# Mutating a minibinder against a MarR family regulator

The target is a DNA-binding MarR family transcriptional regulator from Catenuloplanes.

Target sequence: MTSADEISDTLGHLHQVLRRAATRRDGERLPDAQVEVLRLVERQPGIRVRDAAEALRTAPNTVSTLVGDLANAGLIARERSPENRREVRLTLTDEARRRIDAYQLRRRALVADALDRLGDDARDRIAAAVPDLRRLVQLLTDGPRHGRAADSRGERAANPQEERVASPREERAASPQRETAMPPRGTGTAP

Starting binder: MSRAELLYKIFDVLKVIAWVIRRKDRKRRRKKGLPPSPEIEEFYIEMKKLYDEAWEAYIREKNR

Structure prediction before any mutation:
Amino acid sequence: MTSADEISDTLGHLHQVLRRAATRRDGERLPDAQVEVLRLVERQPGIRVRDAAEALRTAPNTVSTLVGDLANAGLIARERSPENRREVRLTLTDEARRRIDAYQLRRRALVADALDRLGDDARDRIAAAVPDLRRLVQLLTDGPRHGRAADSRGERAANPQEERVASPREERAASPQRETAMPPRGTGTAP
Amino acid sequence: MSRAELLYKIFDVLKVIAWVIRRKDRKRRRKKGLPPSPEIEEFYIEMKKLYDEAWEAYIREKNR
Repeated sequence: MTSADEISDTLGHLHQVLRRAATRRDGERLPDAQVEVLRLVERQPGIRVRDAAEALRTAPNTVSTLVGDLANAGLIARERSPENRREVRLTLTDEARRRIDAYQLRRRALVADALDRLGDDARDRIAAAVPDLRRLVQLLTDGPRHGRAADSRGERAANPQEERVASPREERAASPQRETAMPPRGTGTAP
Repeated sequence: MSRAELLYKIFDVLKVIAWVIRRKDRKRRRKKGLPPSPEIEEFYIEMKKLYDEAWEAYIREKNR
């Protein structure tokens, strides 16, 4: 018996298992709030602190504190914007990039091993579901309506969400984003 | 559970699975001198994109 609840529970459990298995538990774990900042900066290199605060719905002074902690840990670099000297722009350091890459590599290895152990027939059935999964994703993105109106239906201002999502990362497909990664070594600059 | 949290978890899993399937397909096709599968490449790109959007929505909801 397969139901929407069973599928959702299974996917949620897989997510939890992958995160736990790929994260080292030897005291190198970053606080969740710091991981969220790192993830955002990975996705939007050069993001300003105020824009990060809005994206995270977090007070700007709280974001500044998190950024300070991450900078002290060697995971974020802060740079002044030439266009707006009062604005600090955030980028990941090489160390943060390395930690994110290692986390993603561990996740991929776990999935690859599990798929291999399932056997060719099961793996082929999962691969054959790719078109249906793409269709499901499209349906979930569009939602239960046709005009994604904010206030009124039937007449809608164009909101090209796809352009925003189609920013530079897509063309590089060979380098999966490690934006979900919590760098396992970031739970303290002073190990 | 919020819809954003559900979507984030779904796309996170699908992104990893898509990456693995894509890697295996690229390896197999390279041995045969074939270009990557457009269907699998597009699916992987789309999963990354949707994961990113769902993650941002989830974080915004969580931090309210």

Every structure here is predicted, and every binding outcome is inferred from those structures rather than measured.

## Helix 1 and the target's nonpolar surfaces

What does V13I/I21G/R60E do to the starting binder?

The predicted effect is negative, so the template, meaning the best design so far, remains the starting sequence. Originally, binder V13 rests against target L11, L14 and H15, I21 against target A127, and R60 beside target R57. The variant cannot be placed reliably. Glycine may cost both packing and helix stability, but its share is not isolated.

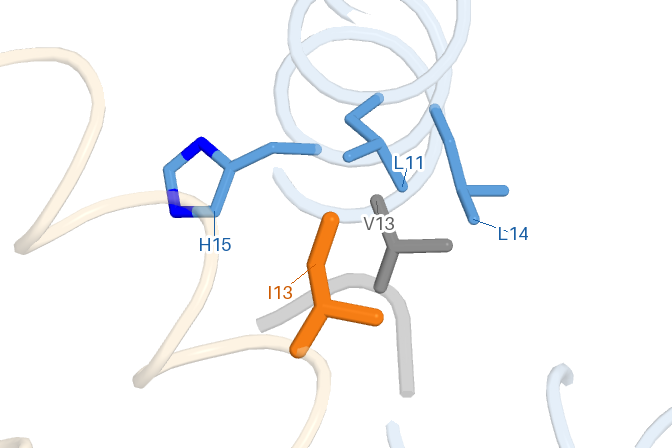
V13I near target L11, L14 and H15, with the old side chain gray, the new one orange and target residues blue. Here and below, any dashes link polar atoms that lie close in one sampled model; the discussion ignores those that don't recur across predictions.

How does the binder respond to L14K?

The modelled interaction gets weaker, and the mutation is dropped. Binder L14 only grazes target V137, yet the lysine variant has no dependable binding pose. A charge is probably unwelcome in these nonpolar surroundings.

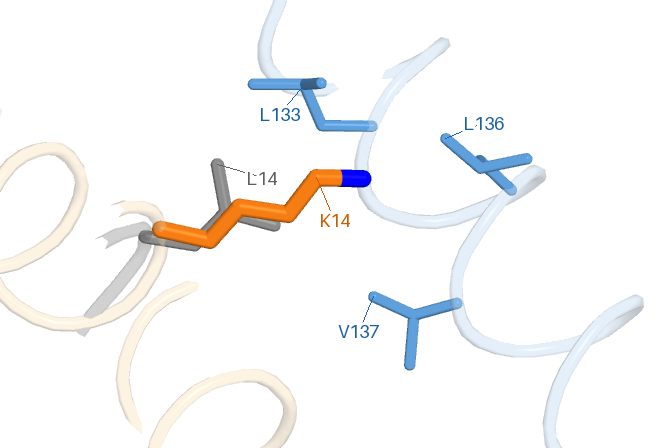
L14K laid onto the earlier design's pose, with target L133, L136 and V137.

What follows from A4K/L6F?

The predicted effect is strongly positive, and this becomes the template. Binder position 4 makes no lasting contact either way, while F6 packs against target S8, which leucine hardly reached. The binder shifts, and its R60 gains a hydrogen bond to the backbone of target A55. The larger ring plausibly fills space better, although K4 could contribute.

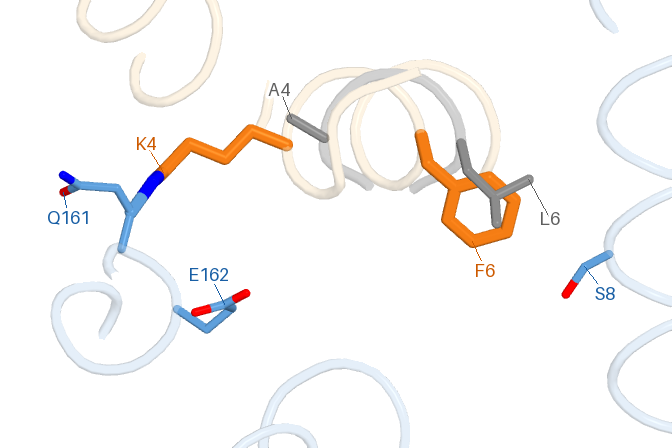
L6F and A4K with target S8, Q161 and E162.

How does K4H/V20F compare with this new template?

The modelled interaction gets much weaker, so both mutations are discarded. Binder K4 has no regular partner, but V20 nestles among target R108, V111, A112 and L115. Phenylalanine may be too bulky there, though the variant's placement is too uncertain to show a clash.

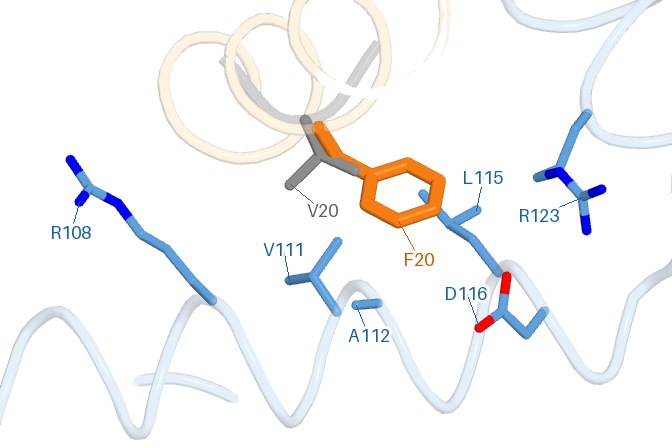
V20F among target R108, V111, A112 and L115.

What happens when K15E reverses a charge?

The modelled interaction gets stronger, and E15 joins the template. Lysine had no steady partner, whereas glutamate forms a salt bridge with target R108, suggesting a better charge match. As the pose adjusts, binder Y8 meets target H15, F11 meets target T141, and N63 hydrogen-bonds to target E36.

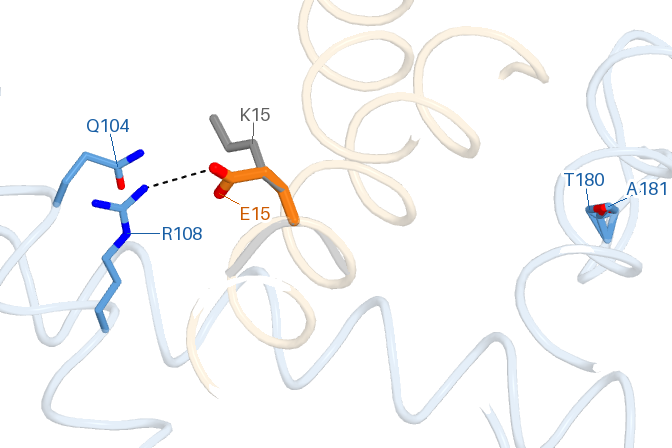
K15E with target Q104 and R108.

## Both helices and the target's arginines

What is the effect of F6Y/L50F/D52Q?

It is predicted to be strongly negative, and the template stays. Binder Y6 adds a hydrogen bond to target S8, and position 50 moves from target T141 to V137. Q52 trades a salt bridge with target R39 for a hydrogen bond to target R43. Binder Y8, D12 and R60 also lose contacts, so the losses may outweigh the new bonds.

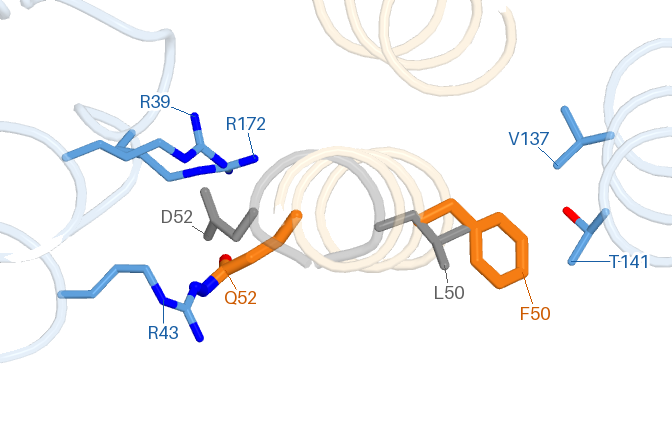
D52Q and L50F with target R39, R43, V137 and T141.

Where does M1V/L7T/W19E lead?

The modelled interaction becomes far weaker, and nothing is kept. Binder position 1 contributes little contact either way. T7 only brushes target L140, where leucine packed. E19 still lies against target R108, but binder E15 loses its bridge to that arginine and binder R23 brings positive charge near it. Reduced nonpolar packing and repulsion are both plausible causes.

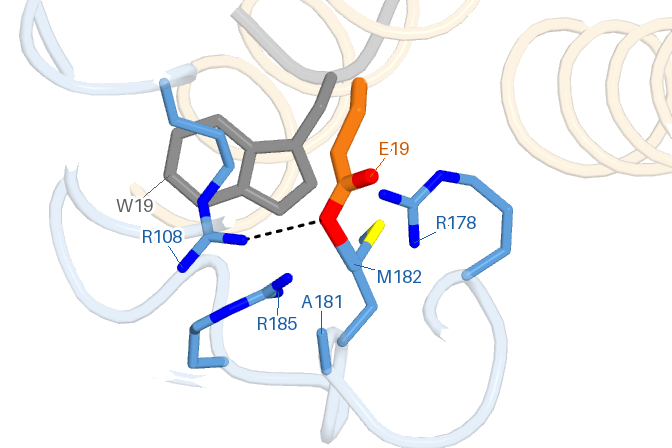
W19E with target R108, R178 and M182.

How does Y51N/E56L fare?

The predicted effect is positive, and both mutations carry forward. Binder N51 hydrogen-bonds to target R39, against which tyrosine packed. Binder L56 gives up a salt bridge with target R43 and merely skims target A55 and L56. In the shifted pose, binder E39 pairs with target R134 while the E15 bridge disappears, so the gain may reflect the overall fit.

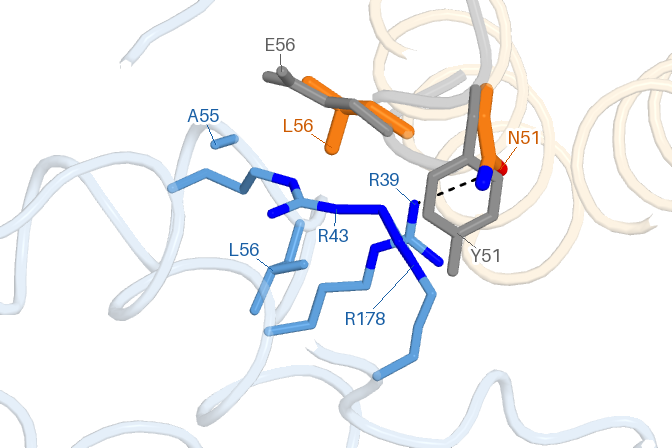
E56L and Y51N with target R39, R43, A55 and L56.

What does E53M/N63W change?

The predicted effect is neutral, leaving the template as it is. Binder position 53 stays out of steady contact. W63 packs against target A33, E36, L56, T58 and L66 and hydrogen-bonds to E36, but asparagine's hydrogen bonds go, along with some from binder R60. The gains and losses may cancel.

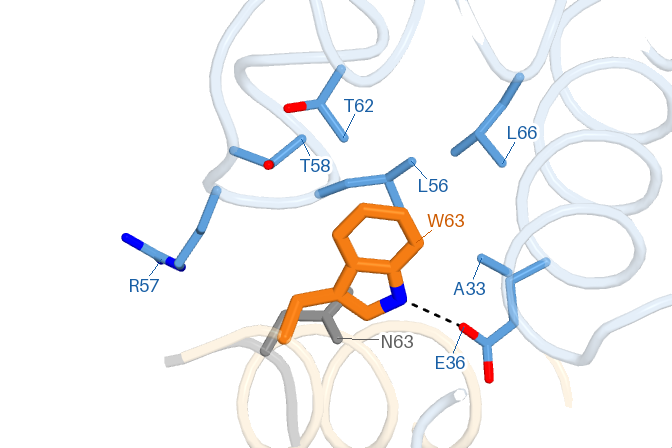
N63W with target A33, E36, L56, T58 and L66.

## Around target H15 and R39

What comes of Y8D/V20M/E53N?

The modelled interaction weakens sharply, and the variant is set aside. Binder D8 loses tyrosine's packing on target H15, M20 lacks valine's contact with target R108, and N53 gains a hydrogen bond to target R43. Binder F11 and V16 lose packing too. Together with V20F, this hints that position 20 needs a compact residue, though neither mutation is tested alone.

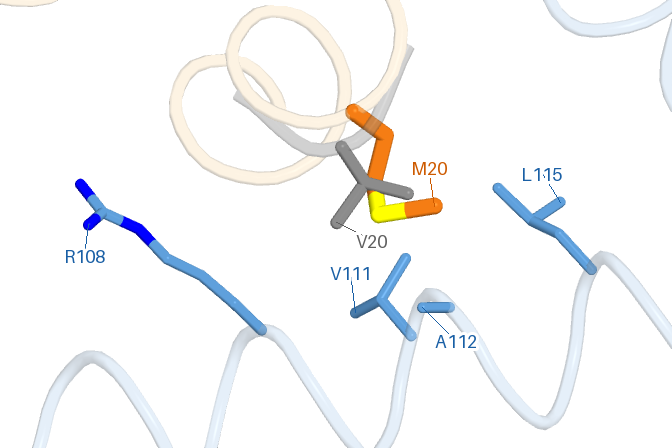
V20M with target R108, V111, A112 and L115.

How does R3N/Y8L compare with the template?

Its predicted effect is negative, so R3 and Y8 stay. Binder R3 hydrogen-bonds to the backbone of target L140 and Y8 leans on target H15, while neither replacement holds a contact. Binder E39 and N51 also lose their links to target R134 and R39. The shorter side chains may lack the necessary reach.

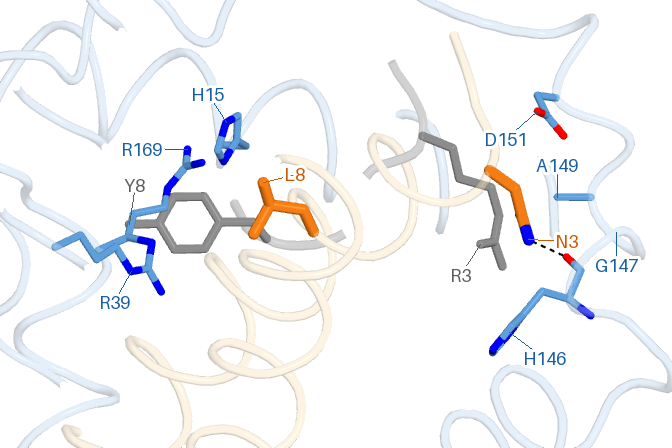
Y8L and R3N with target residues including H15 and R39.

What happens with Y8N/N51W/L56F?

The modelled interaction is much weaker, and the template is retained. Binder N8 leaves target H15, W51 replaces the hydrogen bond to target R39 with packing, and F56 lies against target R43 and A55. Binder V16 and E39 lose some packing. The added rings apparently fail to offset these losses and may help cause them.

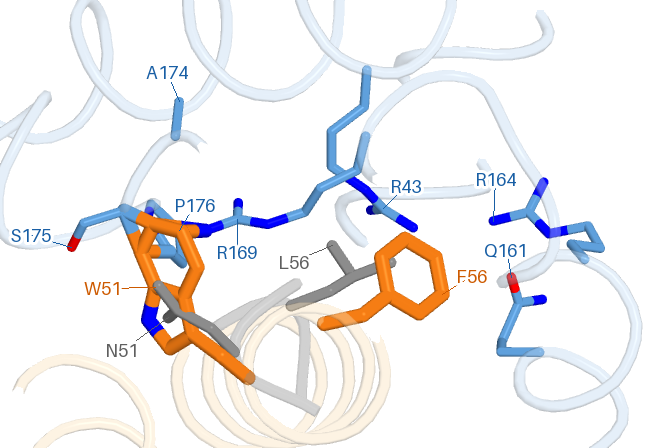
N51W and L56F with target residues including R43, Q161 and R164.

## The edges of the interface

Does S2T/E42D/R60Q alter the prediction?

The modelled interaction is about the same, and the template stands. Binder position 2 has no stable partner, D42 forms a salt bridge with target R134, and Q60 keeps contact with target A55 and R57. Glutamine removes a like charge beside target R57 but also loses hydrogen bonds, perhaps an even trade.

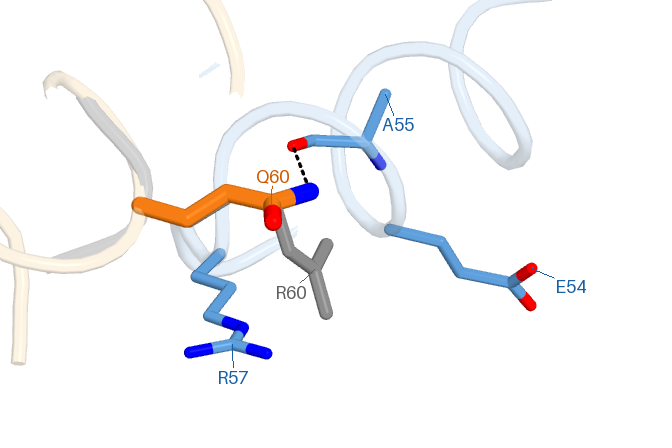
R60Q with target E54, A55 and R57.

What results from I10L/K24F/A54S?

The predicted effect is positive, making this the template. Binder L10 keeps the packing on target L11, and position 54 remains without a steady contact. F24 exchanges lysine's contact with target A112 and salt bridge to target D116 for packing on target R123. Binder F6 and I21 gain target L11 and I126 respectively, while Y8 leaves target H15. Better packing could explain the gain, but no single mutation can be credited.

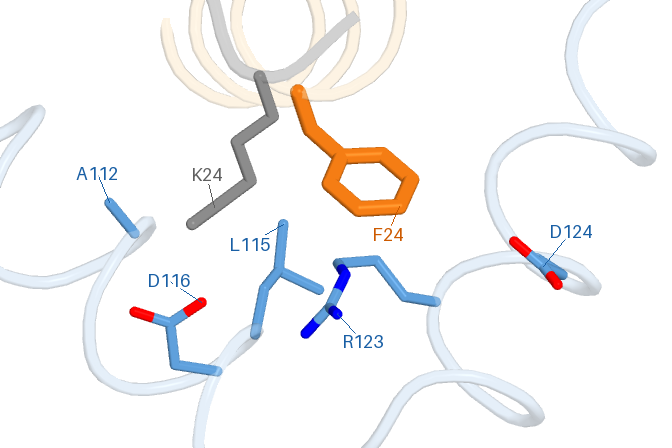
K24F with target A112, D116 and R123.

What about Y58N/K62M/R64N?

The predicted effect is negligible, and none is adopted. Binder positions 58 and 62 have no persistent contacts beforehand, and M62 only grazes target R178. N64 removes a like charge near target R57 but scarcely touches it. These side chains seem peripheral.

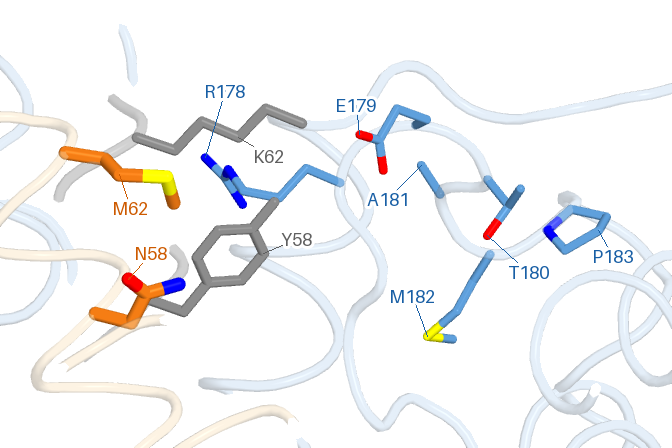
Y58N and K62M with target R178, E179 and T180.

## The charged contacts

How does the template respond to D12Q/L14Q/E42A?

The modelled interaction gets far weaker, so the mutations are dropped. Binder Q12 keeps the hydrogen bond to target H15 but loses the salt bridge to target R107, and A42 loses the bridge to target R134. Binder Q14, like leucine, hardly reaches target V137. Lost charge pairing may be responsible, though L14K suggests that polarity at position 14 could also hurt.

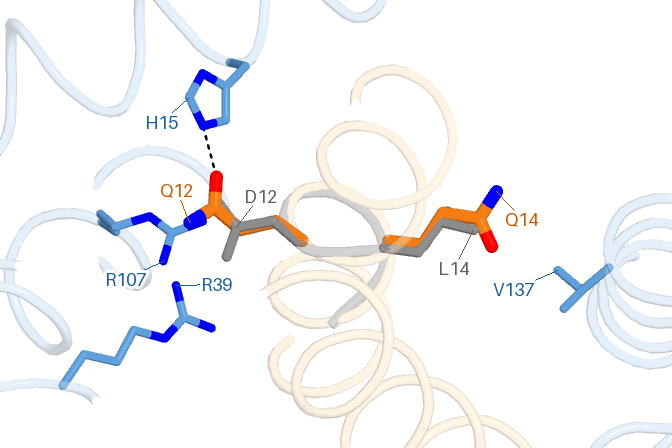
D12Q and L14Q, with the old binder laid onto the new pose, near target H15, R107 and V137.

What does I59V/R60Q do?

The modelled interaction is essentially unchanged, as is the choice of template. Binder V59 packs on target E36 just as isoleucine does. Q60 again sheds both a like charge and some hydrogen bonds while holding target A55 and R57, suggesting that arginine is dispensable here.

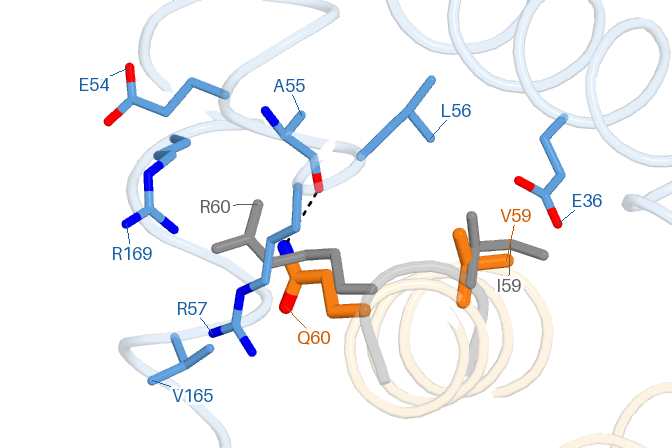
R60Q and I59V with target E36, E54, A55 and R57.

What if D12E lengthens the acidic side chain?

The predicted effect is neutral, and D12 stays. Binder E12 keeps the bridge to target R107 and adds one to target R39, but loses the hydrogen bond to target H15. Binder D52 meanwhile loses its own bridge to that same R39, so the interactions appear mostly redistributed.

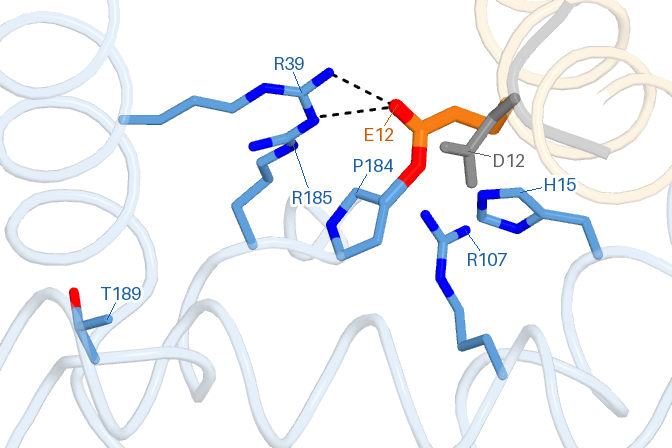
D12E with target H15, R39 and R107.

## The whole interface

The best design carries A4K/L6F/I10L/K15E/K24F/Y51N/A54S/E56L. Its modelled interaction is far stronger than the starting binder's, and its interface is predicted with confidence.

Final binder: MSRKEFLYKLFDVLEVIAWVIRRFDRKRRRKKGLPPSPEIEEFYIEMKKLNDESWLAYIREKNR

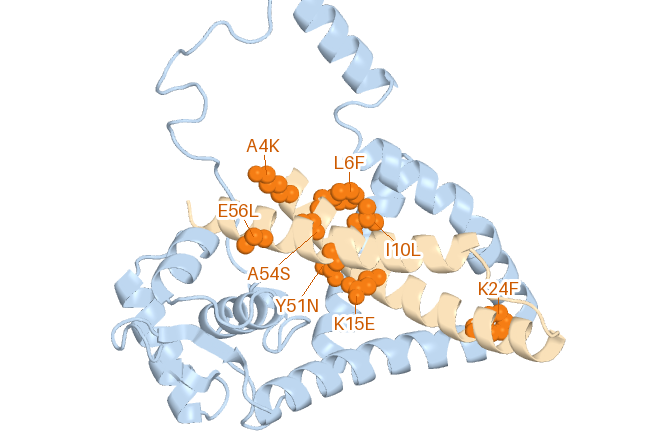
The final complex, with the target pale blue, the binder pale orange and side chains that differ from the start as orange spheres.

The predictions favor a nonpolar face along binder helix 1. F6, L10 and V13 cover the patch around target L11, V16 and a compact V20 meet target V111, and I21 and F24 reach target I126, A127 and R123. On helix 2, F43 and M47 cover target V130, L133 and V137, while W55 lies against target E36, R39, L40 and R43.

Around this packing, they favor acidic or hydrogen-bonding partners for the target's arginines: either acid at binder position 12 for target R107, acids at 39, 42 and 46 for target R134, and N51 and D52 for target R39. Glutamate is preferred to lysine at binder position 15, although its bridge does not persist.

They disfavor lysine at binder position 14. With less certainty, because the mutations come in groups, they also argue against enlarging V20, replacing Y8, shrinking L7, W19 or I21, and neutralizing D12, E42 or D52.